The binder covers a patch of the allophanate hydrolase C-terminal domain-containing protein where loops bearing leucine and proline run beside short stretches of helix. Much of this surface is nonpolar, with exposed backbone groups and a few charged side chains. The binder is a 63-residue minibinder of three helices.

Target sequence, possibly one domain of the protein: MFQLAVAGAHLTGLPLNYQLTELGAKLVKTVRTAPVYKMYSLGPKPALIRQPEGTPGGSLELELWEMPIEKVGFFLRDGVKEPLGIGDVLLEEGSVVKGFIGEAYAVAAAPDITHHGGWRAYLAASQK

Starting binder sequence: MRRRRLEGLSEDELYDAFVREMEEAGYSRAAAEEYADWFREESPSSLRYFRRSLESMLEVVDQ

All structures and binding effects described here are computed predictions, and none is a measurement. Each variant is built on the best design so far and compared with it. Changes are always in the binder, and target residues are marked as such.

Q: Y27, in a binder loop, rests against target P15, P44, W119 and L123 and hydrogen-bonds to W119. If we make Y27F, do we lose predicted affinity?

A: Yes, it falls. The ring keeps target P15, W119 and L123 but loses P44 and the hydrogen bond. Binder M57 and V60 reach target G13, while S56 loses its bond to the target Y18 backbone. The missing hydroxyl probably helps anchor the ring. We keep Y27.

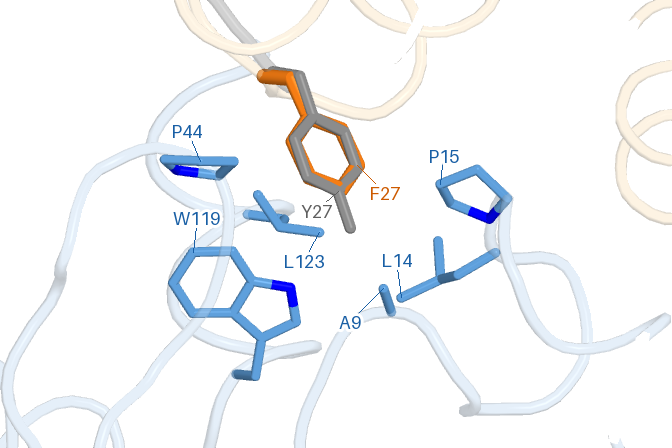
Y27F near target P15, P44, W119 and L123, with the old side chain gray, the new one orange and target residues blue. Dashes in these pictures mark polar contacts in a single prediction; the text follows the consensus of the predictions, so the two can differ.

Q: In helix 2, A31 touches target P44 and F39 touches target L16. With A31F+F39Y, would the modelled binder hold on more firmly?

A: No, far less firmly. The model cannot place this variant reliably, so its contacts are unknown. Added bulk may crowd the interface, but neither change can be blamed individually, and both are dropped.

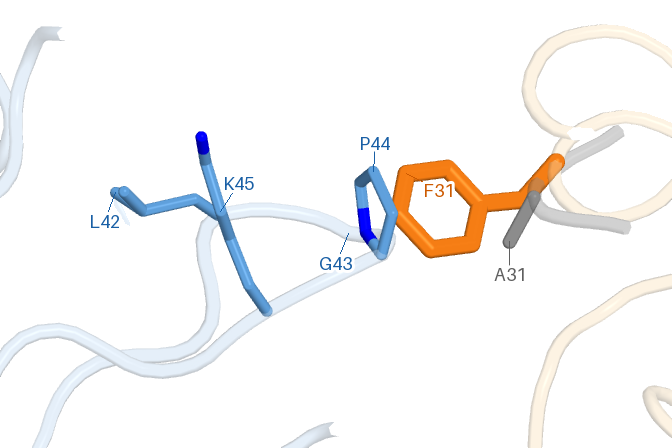
A31F, laid onto the earlier design's pose, beside target L42, G43, P44 and K45.

Q: A25, in helix 1, only grazes target L14, L123 and Q127. Is predicted binding lower or higher after A25F?

A: Much lower. No dependable bound arrangement emerges. A rigid aromatic ring may be too large for the space available, and the starting design stays.

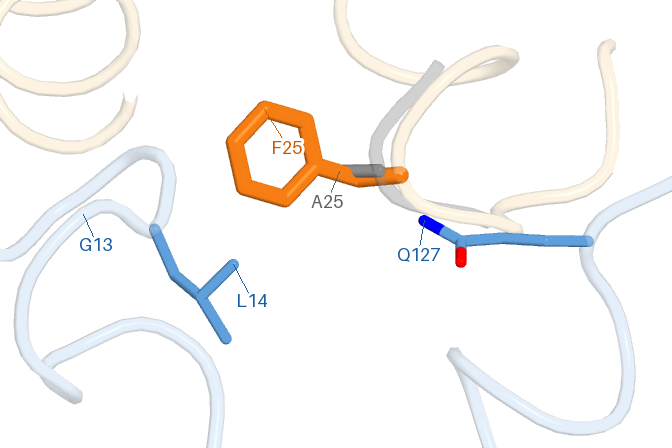
A25F with target G13, L14 and Q127.

Q: Take the same alanine, just within reach of target L14, L123 and Q127. Should I expect A25I to boost binding?

A: Yes, a boost is predicted. I25 settles against target L14 and L123, and its backbone hydrogen-bonds to Q127. Isoleucine seems to fill a nonpolar gap that alanine leaves open and phenylalanine overfills. A25I is carried forward.

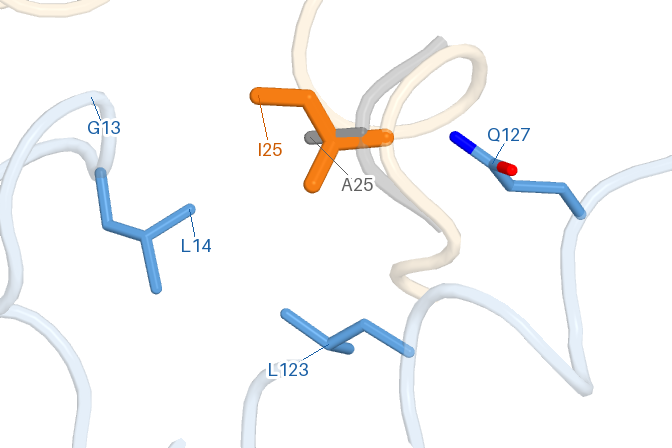
A25I among target G13, L14, L123 and Q127.

Q: A31 lies against target P44, and S56, in helix 3, hydrogen-bonds to the target Y18 backbone. Does A31Q+S56T give better predicted affinity than the best design so far?

A: No, much poorer affinity. Q31 shifts to target G43 and bonds to its backbone, T56 meets target G13 and N17, and V60 also reaches G13. Meanwhile, I25 loses target L123 and Q127. The new contacts may pull the binder out of position, though we cannot tell which change is responsible. Neither is kept.

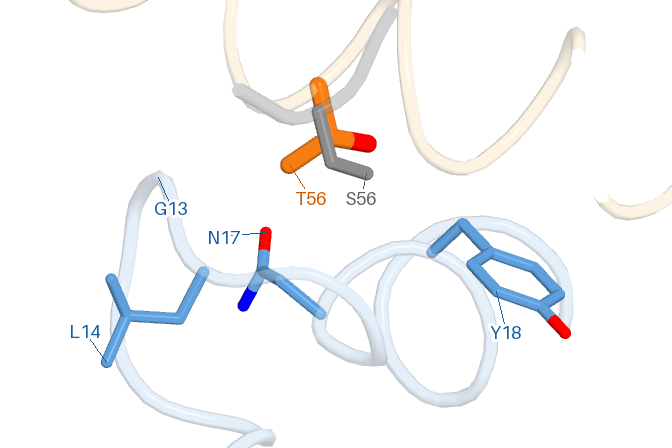
S56T beside target G13, L14, N17 and Y18.

Q: Y35, in helix 2, contacts target A9, L16 and P44 and hydrogen-bonds to the P44 backbone. Does Y35D cost us computed affinity?

A: Yes, a great deal. D35 touches only target P44, and a new contact between A31 and target G43 does not compensate. A short, charged side chain probably suits this nonpolar spot poorly, so the change is discarded.

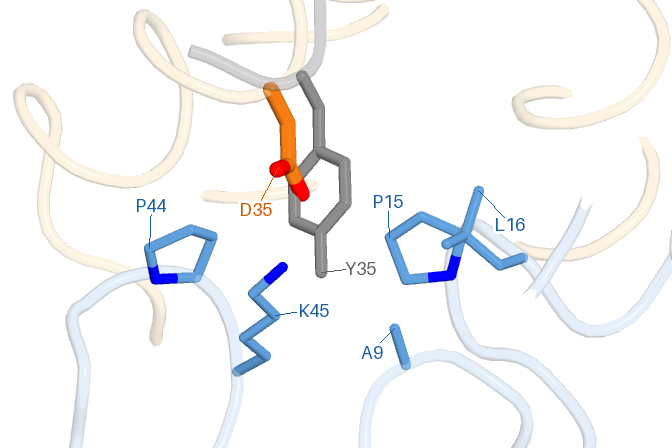
Y35D with target A9, P15, L16, P44 and K45.

Q: Start again from Y35, with its hold on target A9, L16 and P44. Would Y35I tighten the predicted grip?

A: No, it loosens greatly. I35 retains only target P44, although A31 gains target G43 and F39 gains target Y18. In this setting, nonpolar character alone seems unable to replace tyrosine's reach and hydrogen bond. Y35 stays.

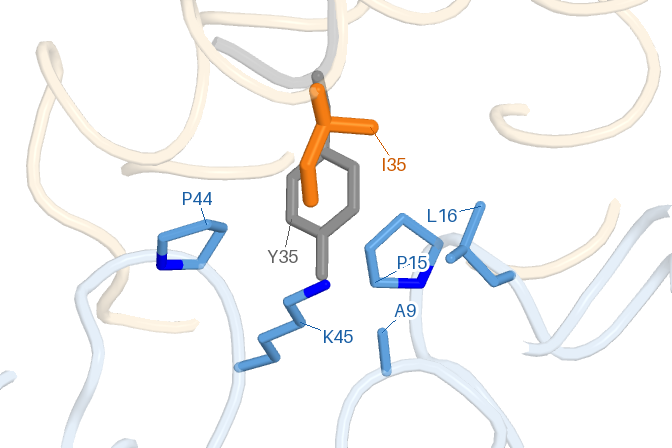
Y35I with target A9, P15, L16, P44 and K45.

Q: In helix 2 of the best design so far, W38 leans on target K81 and F39 on target L16. Is modelled binding lower or higher after W38Q+F39I?

A: Higher. Q38 only brushes target L16 and K81, I39 turns to target Y18, and E34 leaves target P44. In helix 3, R48 forms a salt bridge with target E22, and Y49 meets target Y18 and E22. Removing two bulky rings may let that helix sit closer. The credit belongs to the pair, and both are carried forward.

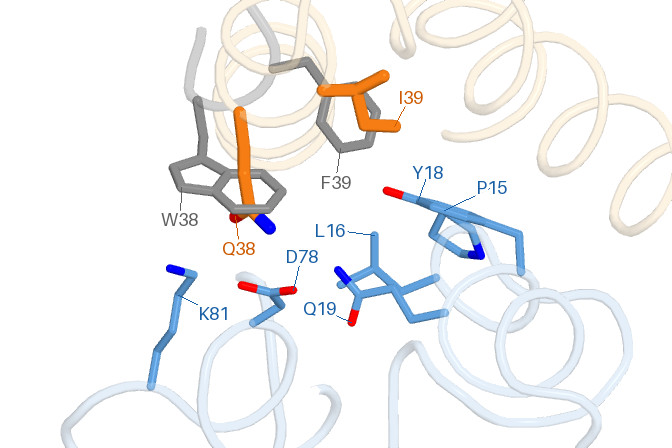
W38Q+F39I near target P15, L16, Y18 and K81.

Q: A31 still touches target P44. Should I expect stronger binding from A31E?

A: No, expect essentially no change. E31 contacts target G43 and P44 but forms no salt bridge, so its charge probably adds little. We keep alanine.

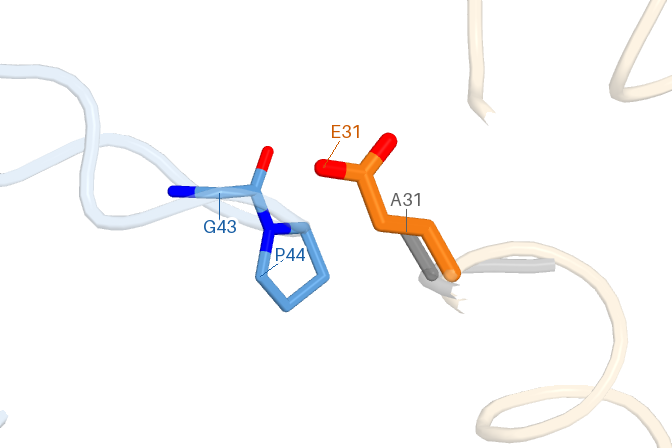
A31E beside target G43 and P44.

Q: S56 now hydrogen-bonds to the target G13 backbone. Does S56I improve on the predicted affinity of the best design so far?

A: Yes, affinity is better. I56 lies across target G13, N17 and Y18, while R52 gives up a hydrogen bond to target T21 and contact with E22. The broader nonpolar packing apparently outweighs the lost polar bonds. S56I is carried forward.

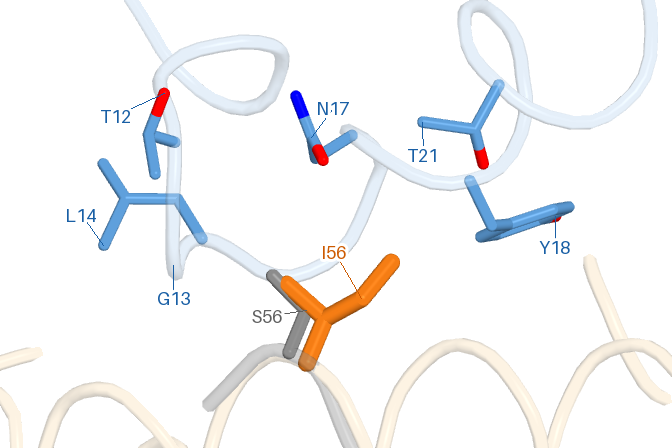
S56I near target G13, N17, Y18 and T21.

Q: A31 contacts target P44, whereas V61, in helix 3, has no lasting target contact. If we make A31E+V61A, does predicted affinity drop?

A: No, it holds about level. E31 again meets target G43 and P44, and A61 stays clear of the target, so probably little changes at the interface. Neither change is adopted.

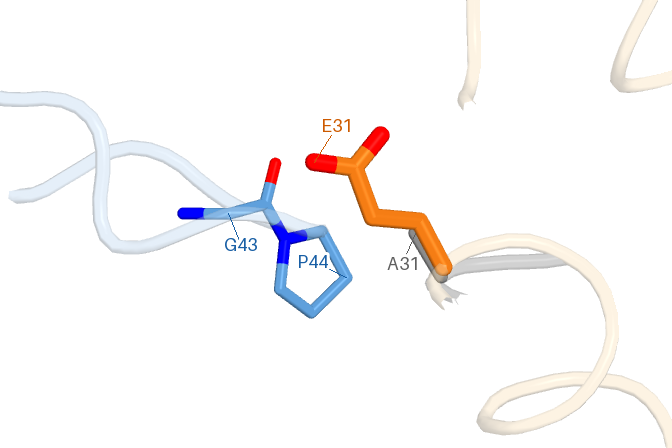
A31E next to target G43 and P44.

Q: Y35 contacts target A9, L16 and the side chain and backbone of P44, while Y49 lies on target Y18 and E22. With Y35I+Y49A, would the modelled binder hold on more firmly?

A: No, about as firmly as before. I35 touches target L16 and P44, and A49 keeps only target Y18. I39 moves from target Y18 to L16, A31 gains target G43, and E34 regains target P44. This repacking may explain why Y35I is tolerated here after costing so much earlier. However, the binder has also acquired W38Q+F39I and S56I since then, so we cannot credit Y49A. Both tyrosines stay.

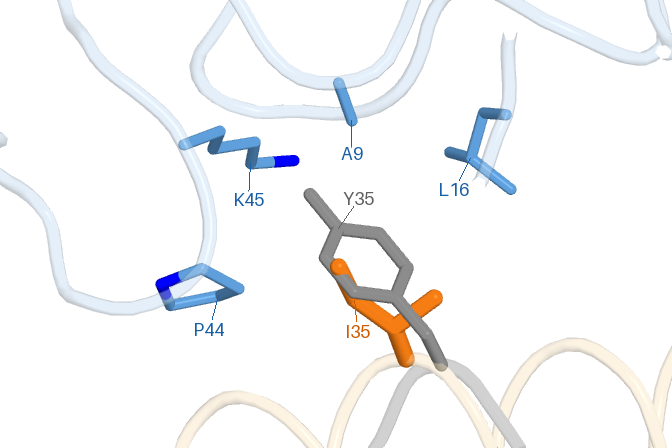
Y35I with target A9, L16, P44 and K45.

Q: Consider just Y49, against target Y18 and E22. Does predicted binding go down or up after Y49A?

A: Neither; it is essentially the same. A49 still touches target Y18, I39 loses that residue, and E42 gains a salt bridge with target K81. The ring seems dispensable, or the new bridge offsets its loss. The change is not kept.

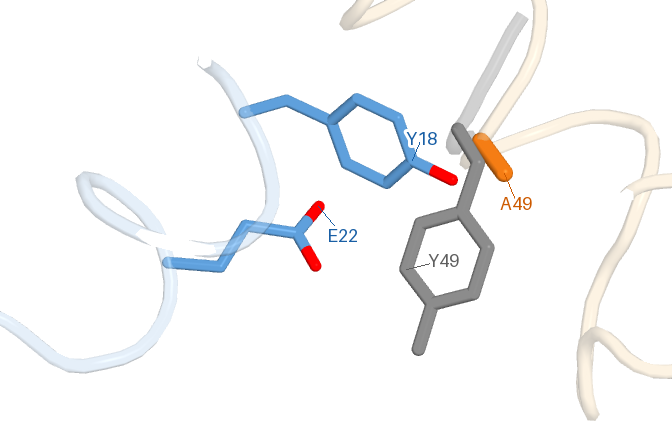
Y49A beside target Y18 and E22.

Q: A31 sits on target P44, and E41, also in helix 2, makes no consistent target contact. Should I expect A31E+E41S to strengthen binding?

A: No, expect about the same binding. E31 touches target G43 and P44, and S41 remains out of contact. This fits the earlier A31E results and suggests that position 41 contributes little. The design stays as it is.

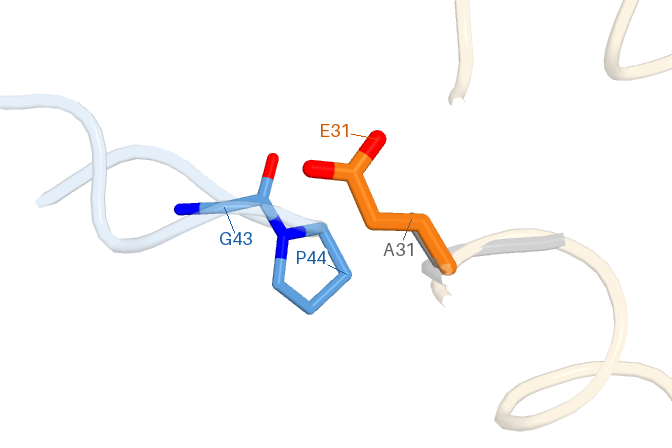
A31E alongside target G43 and P44.

Q: S53, in helix 3, hydrogen-bonds to the target P15 backbone and touches target Y18. Does S53P give better computed affinity than the best design so far?

A: No, far poorer affinity. P53 makes only faint contact with those residues, and both R48 and Y49 lose target E22. Proline cannot donate a hydrogen bond and tends to distort helices, which may explain the wider damage. We keep serine.

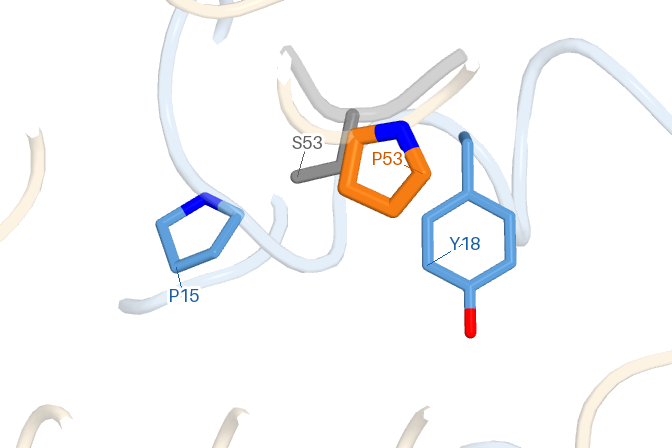
S53P near target P15 and Y18.

Q: F18, in helix 1, presses against target P15. If we make F18M, do we give up predicted affinity?

A: No, it is roughly maintained. M18 hardly reaches target P15, but binder M22, Y27 and M57 also cover that proline, perhaps making the ring redundant. With no gain, F18 stays.

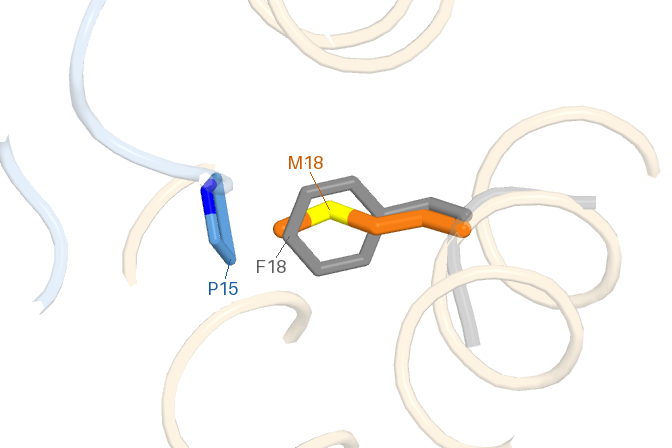
F18M beside target P15.

The best design overall carries A25I+W38Q+F39I+S56I and is predicted to bind far better than the starting binder, with a confidently modelled interface.

Final binder sequence: MRRRRLEGLSEDELYDAFVREMEEIGYSRAAAEEYADQIREESPSSLRYFRRSLEIMLEVVDQ

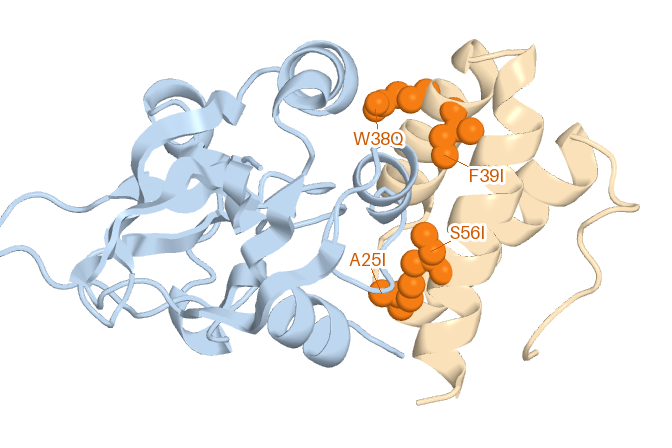
The whole final complex, with the target pale blue, the binder pale orange and side chains that differ from the start as orange spheres.

For this target, the predictions favor nonpolar packing around its L14, P15 and L16, secured by a few hydrogen bonds. In the binder, they favor isoleucine at 25 against target L14 and L123, and at 56 across target G13, N17 and Y18. They favor tyrosine at 27, bonding to target W119, and serine at 53, bonding to the target P15 backbone. Tyrosine is also the most dependable choice at 35, since isoleucine is tolerated there in only one of two settings. Glutamine at 38 with isoleucine at 39 is preferred to the original aromatic pair, and comes with a salt bridge from binder R48 to target E22. Binder positions 18, 41, 49 and 61 accept the replacements tried, as 31 accepts glutamate, without gain.

The predictions argue against phenylalanine at 25 or 27, aspartate at 35 and proline at 53, and against the combinations A31F+F39Y and A31Q+S56T.